Mutating a minibinder against the enamine deaminase RidA

The target is the enamine deaminase RidA from Alphaproteobacteria.

Target sequence: MKKWFKLTAMIAMTVTPGLAATQSEPAKAGVTGLGAQVAGRPFTPAVRAGDTLYLSGQLGTAADGALPADFETQARNVMVNVGKAASLGGATMDDLVKCTVMLSDMKLWPKFNEIYATYFKADRLPARSAFGTNGLALGALVEVECIAYKPQ

Starting minibinder: DNDANSRMILYLESEREGRYLLFYAGPDDDGDPGIGVEVHDAKTSRNVTDDYTDAQIVELARLTAAENPQNAAPALEVLQALEAALAAEDR

Here is the predicted structure of the unmutated complex.
Amino acid sequence: MKKWFKLTAMIAMTVTPGLAATQSEPAKAGVTGLGAQVAGRPFTPAVRAGDTLYLSGQLGTAADGALPADFETQARNVMVNVGKAASLGGATMDDLVKCTVMLSDMKLWPKFNEIYATYFKADRLPARSAFGTNGLALGALVEVECIAYKPQ
Amino acid sequence: DNDANSRMILYLESEREGRYLLFYAGPDDDGDPGIGVEVHDAKTSRNVTDDYTDAQIVELARLTAAENPQNAAPALEVLQALEAALAAEDR
Repeated sequence: MKKWFKLTAMIAMTVTPGLAATQSEPAKAGVTGLGAQVAGRPFTPAVRAGDTLYLSGQLGTAADGALPADFETQARNVMVNVGKAASLGGATMDDLVKCTVMLSDMKLWPKFNEIYATYFKADRLPARSAFGTNGLALGALVEVECIAYKPQ
Repeated sequence: DNDANSRMILYLESEREGRYLLFYAGPDDDGDPGIGVEVHDAKTSRNVTDDYTDAQIVELARLTAAENPQNAAPALEVLQALEAALAAEDR
């Protein structure tokens, strides 16, 4: 359930920045790892290379790491987890430019498309590849990997 | 959750408060432009939005934005909308 905060024409949305974000020491060759490393997981949650963010593939896990049995819940969770990964580099869902969709069974593709499409403006969908696999980590039904374009 | 007319645009998480916030671009249930907010327990993903008043959500969003300086620009945009709407409600 959401709480809605209405936008009104009477309210100017102007803010004076308090401080410019201070860049820490730049990563070598313009490449920076983002997000916490997890022992036993040989990948970085997100990597910034210049203005481009490469996000690790996401599964439809809940915050406690559990994988729901039903596909619709996994599909919604995976898109939220993509948003979480994007936020590591300061990006929103509207900054995604490419996603790769991996399904445990291509029969799931029409239902995934119904859910997936709701996460984007209809005139600004990311580029996409989608395909079936013989299996995904943890027995997941869907995995999504996205790339964002987000200048600093 | 997304619905026919609104979509999740931004994820922010407060480690200190143990919550994550999902921000939605409208239209709202009345068809008006707006920012929707969900508050979730960061350990369980449970939607706990109903435990918060509007003022509490705006304060949580402010605290959460401060924990995420990499998201300063999009966080500022949603915060301005939330704060302006809250002020209009108090009149």

Every structure and binding outcome described here is computed rather than measured.

The first mutant is Y24D, and its predicted effect on binding is unfavorable. Y24, on the binder's second strand, packs against target K2. Aspartate keeps that contact and adds a salt bridge, and small gains appear at target R76 and M1. A lysine offers a long hydrocarbon stem as well as a charge, so the broad tyrosine ring may suit it better than a short acid does. The starting design remains the incumbent.

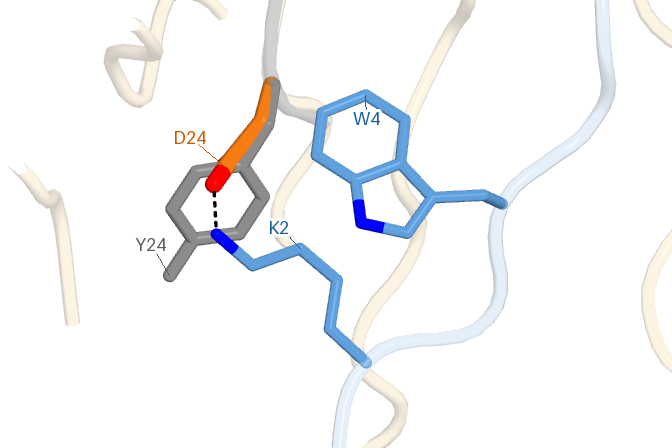
Y24D beside target K2 and W4, with the old side chain gray, the new one orange and target residues blue. In every panel, a dashed line is a polar contact in that particular model; the text counts only contacts that most of the models share.

D54S is also predicted to make the binder hold the target less well. D54, in the binder's first helix, forms a salt bridge with target K3 and packs against target F5. Serine still touches F5 but cannot pair charges, and binder T49 stops packing on K3. This charge pair probably earns its place, and the aspartate stays.

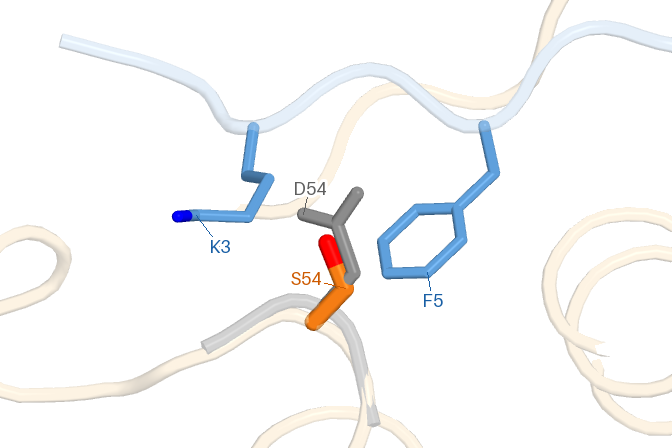
D54S with target K3 and F5.

Y24E with Q70M gives a modelled interface far worse than the incumbent's. Beforehand, binder Y24 rests on target K2, while the binder's loop residue Q70 hydrogen-bonds to the backbone of target S87 and packs against G90. The mutant cannot be placed on the target with confidence, so there are no new contacts to read. Another acid at position 24 is suspect, but the blame cannot be divided, and both mutations are dropped.

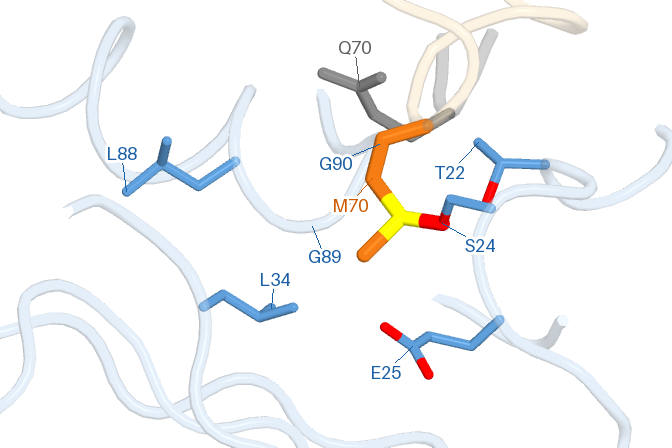
Q70M with nearby target residues, including L88, G89 and G90.

G34A with N47D has essentially no predicted effect on binding. G34, on the binder's third strand, only grazes target residues W4 to L7, and alanine's methyl group now packs against W4. Binder loop position 47 brushes target M1 as either residue, while binder T49 loses its hydrogen bond to the M1 backbone. A small gain and a small loss may cancel, and the incumbent stands.

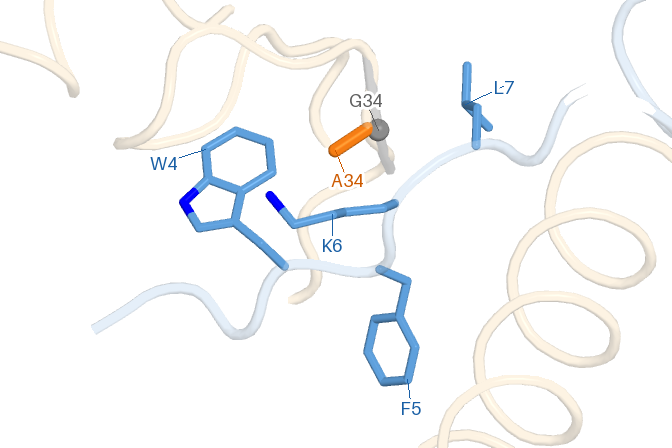
G34A with target W4, F5, K6 and L7.

V37Q with Y52A is expected to make binding far worse. V37, on the binder's third strand, makes a backbone-to-backbone hydrogen bond with target K3 and packs against F5; binder loop residue Y52 also has a backbone hydrogen bond with K3. The mutant yields no reliable bound arrangement. Backbone bonds depend on side chains holding the chain in place, and a polar glutamine beside F5 or the loss of a large ring could each upset this region. Neither mutation is kept.

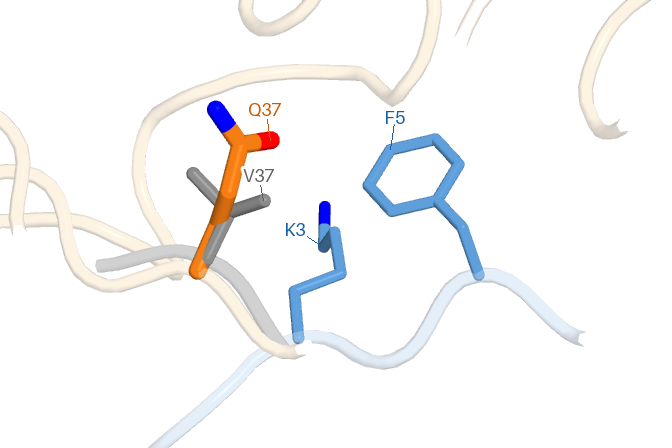
V37Q with target K3 and F5.

A73E with A85G gives a predicted interface better than the incumbent's. Both positions lie in the binder's second helix. A73 has no lasting contact with the target, whereas glutamate reaches target K150 and forms a salt bridge. A85 packs against target F5; glycine gives that up and only skims K6. The new charge pair is the more obvious explanation, but neither mutation is tested alone. Both are carried forward in the new incumbent.

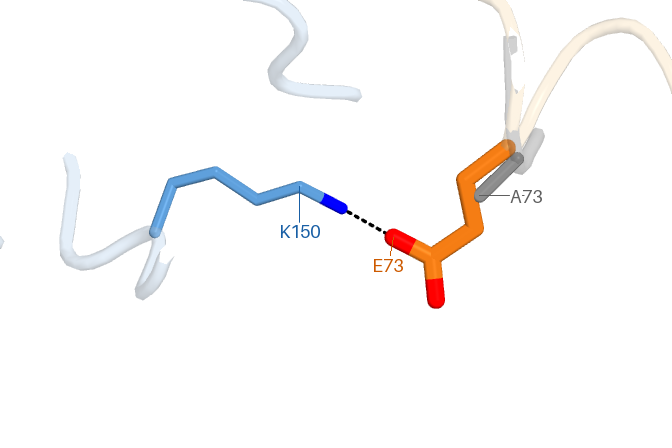
A73E with target K150.

L10I with D50L has a strongly unfavorable predicted effect. Binder L10, on the first strand, hardly meets target A91 and T92, and isoleucine packs against T92. Binder D50, in a loop, goes from grazing target M1 to packing on it as leucine. These added contacts do not explain the result, although a changed shape or a lost charge might disturb the binder's own fold. The pair is discarded.

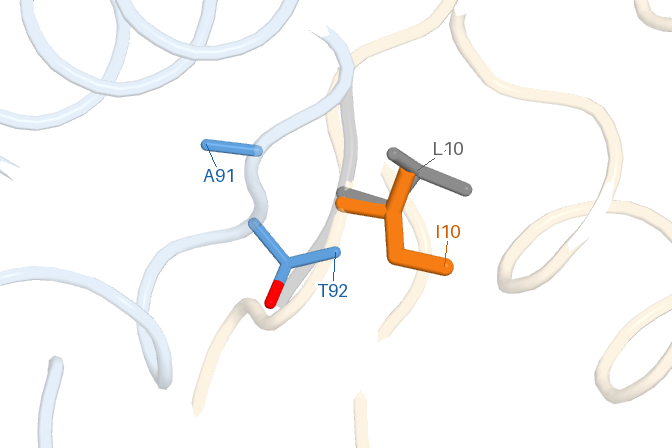
L10I with target A91 and T92.

Y24M with D54F makes the binder worse at binding in the model. Methionine, like the tyrosine, packs against target K2. Phenylalanine at binder position 54 packs against target K3 and F5 but forfeits the salt bridge to K3. As with D54S, losing that bridge accompanies a decline, which suggests that hydrophobic bulk is no substitute for the charge. Removing the ring at position 24 may contribute too, and the incumbent is unchanged.

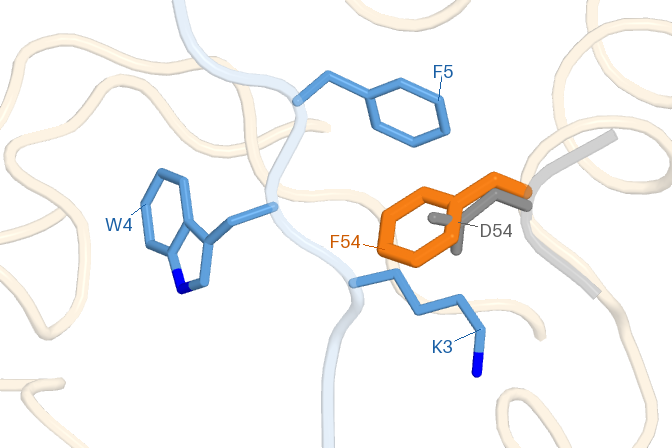
D54F with target K3, W4 and F5.

The computed interface for Y11W is worse than the incumbent's. Y11, on the binder's first strand, lies against V80, G83 and K84 of a target helix. Tryptophan keeps G83 and K84 and gains a backbone hydrogen bond with target S87, but leaves V80. The salt bridge from binder E13 to target K84 also disappears, as does the backbone bond from binder K43 to target D64. The larger ring seems to shift the fit at its neighbors' expense, so tyrosine stays.

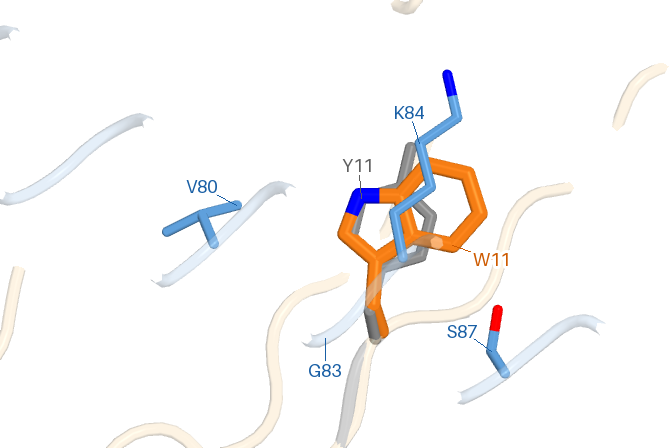
Y11W with target V80, G83, K84 and S87.

V58W with Q70S has an unfavorable predicted effect on binding. V58, in the binder's first helix, packs against target F5, but tryptophan finds no stable contact with the target. Binder Q70 only skims target S87, L88 and G90 in this incumbent, and serine does the same. The visible loss is therefore at F5, where a large ring may not fit, though Q70S cannot be cleared. Neither is retained.

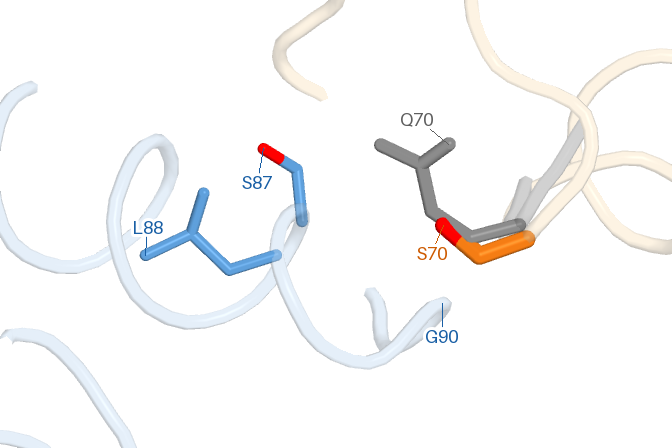
Q70S with target S87, L88 and G90.

D29P is predicted to leave binding about the same. D29, in the loop between the binder's second and third strands, barely reaches target W4, and proline packs against it. Proline often sits well on aromatic rings, but here the extra contact brings no evident benefit, and it is not adopted.

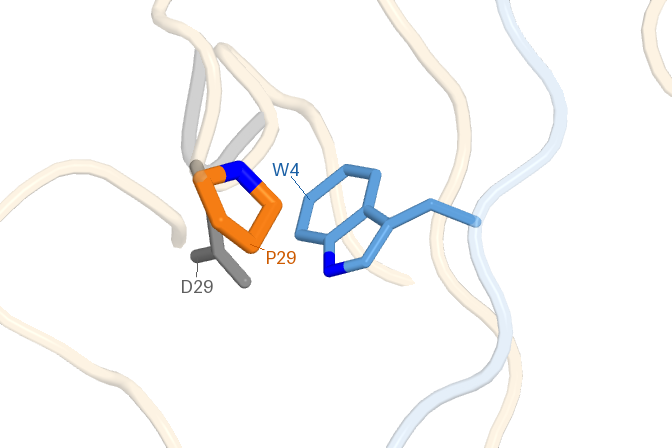
D29P with target W4.

P27E gives a modelled interface better than the incumbent's. Position 27, on the binder's second strand, only grazes target W4 as either residue. The changes occur elsewhere: binder D3 gains a salt bridge with target K2, binder D32 packs against target K6, and binder P33 stops packing on target L7. Removing proline may relax the strand, or the added negative charge may suit the target's nearby lysines, but no direct contact accounts for the gain. P27E joins A73E and A85G in the incumbent.

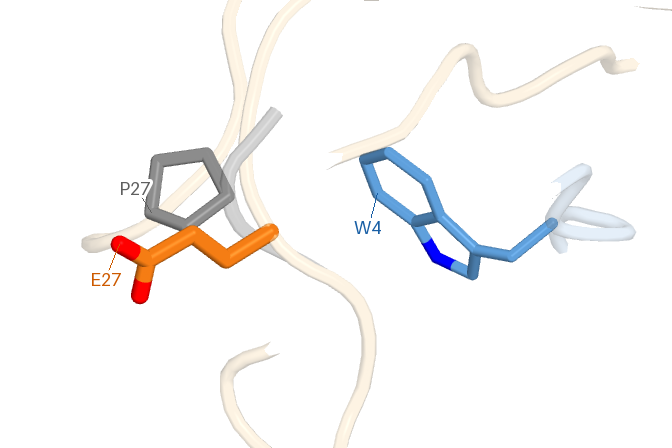
P27E with target W4.

The predicted effect of S45F with A88Q is strongly unfavorable. Binder loop residue S45 hydrogen-bonds to the backbone of target A63. Phenylalanine trades this for packing against target A63 and D64, and binder K43 loses its backbone bond to D64. Binder position 88, in the second helix, goes from no steady contact to brushing target K6 and T8. Losing two hydrogen bonds between the loops is a plausible cause, though the mutations are not separated. Both are rejected.

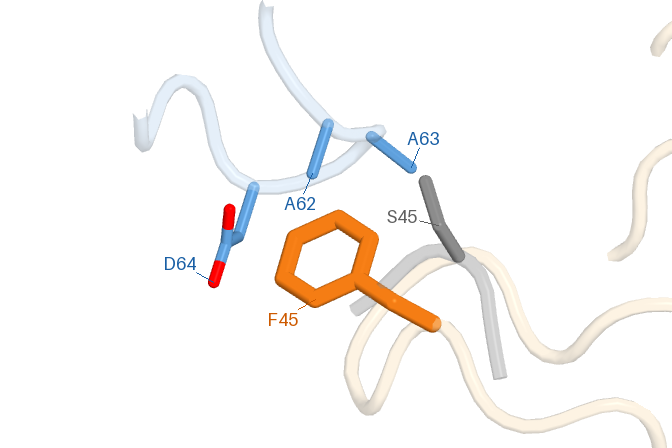
S45F with target A62, A63 and D64.

D29P with G34A is expected to make the binder bind much as before. Binder D29 has no lasting target contact in this incumbent and G34 has only glancing ones; both replacements pack against target W4. Binder P33 regains its packing on target L7, while D32 loses its packing on K6. Again, more contact with W4 appears to add little, and the incumbent stays.

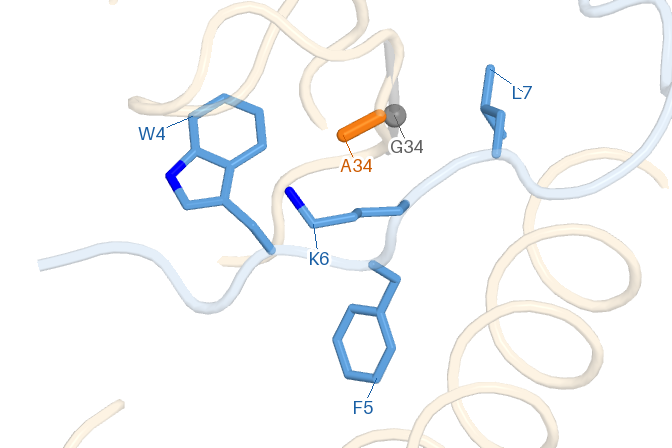
G34A with target W4, F5, K6 and L7.

The predicted interface for N47D alone is about equal to the incumbent's. Asparagine in this binder loop hardly touches target M1, whereas aspartate hydrogen-bonds to its backbone. Meanwhile binder T49 loses its own bond to M1, and binder D30 loses its salt bridge to target K6. This looks like an exchange of contacts without net gain, and it is not kept.

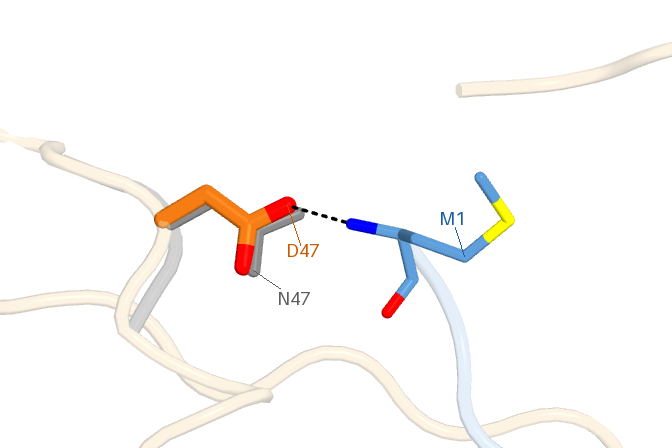
N47D with target M1.

V78I has no appreciable predicted effect on binding. Neither valine nor isoleucine at this position in the binder's second helix makes steady contact with the target, although binder D32 stops packing on target K6. A conservative swap away from the contact surface seems to matter little, and the incumbent holds.

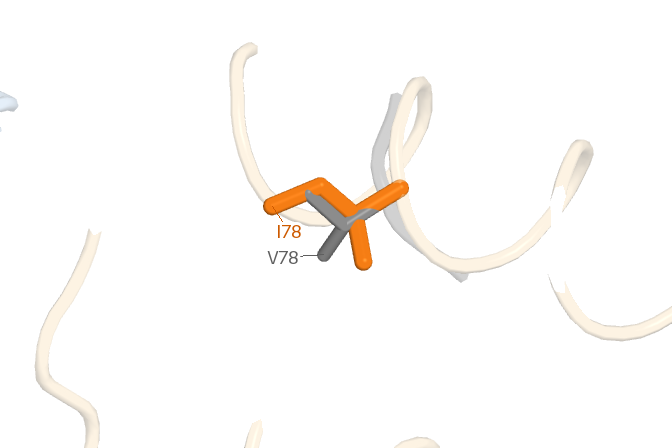
V78I, with no target residue close enough to be drawn.

The best design overall carries P27E, A73E and A85G. It is predicted to bind better than the starting design, and its interface is modelled with confidence.

Final minibinder: DNDANSRMILYLESEREGRYLLFYAGEDDDGDPGIGVEVHDAKTSRNVTDDYTDAQIVELARLTAAENPQNAEPALEVLQALEAGLAAEDR

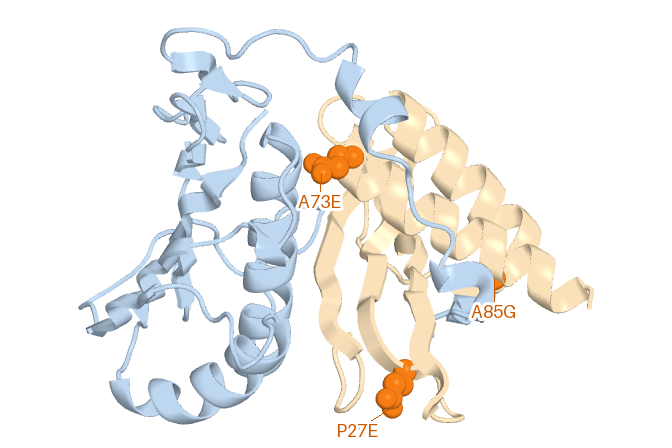
The whole final complex, with the target pale blue, the binder pale orange and side chains that differ from the start as orange spheres.

The predictions favor a binder that pairs with the target's N-terminal strand, with binder P33, I35 and V37 making backbone hydrogen bonds to target L7, F5 and K3. Around target F5 they favor the aliphatic side chains of binder V37, I57, V58 and L82. The target's lysines are mostly met by acids: binder D3 pairs with K2, D54 with K3, D28, D30 and D32 with K6, E13 with K84, and E73 with K150. Glutamate is also preferred to proline at binder position 27, apparently indirectly.

On the target's helical face, binder M8, Y11 and L22 cover V80, with tyrosine preferred to tryptophan at position 11. Binder R7 pairs with target D94 and binder N2 hydrogen-bonds to target T118, though neither is tested by mutation. The models also favor keeping binder Y24 against target K2 and a small polar residue at binder position 45 beside target A63.

They argue against replacing Y24 with an acid, removing the charge at D54, or putting large rings at binder positions 11, 45 and 58, though the evidence at 45 and 58 comes from double mutants. Extra packing on target W4 brings no predicted gain, so a new contact should always be weighed against those it displaces.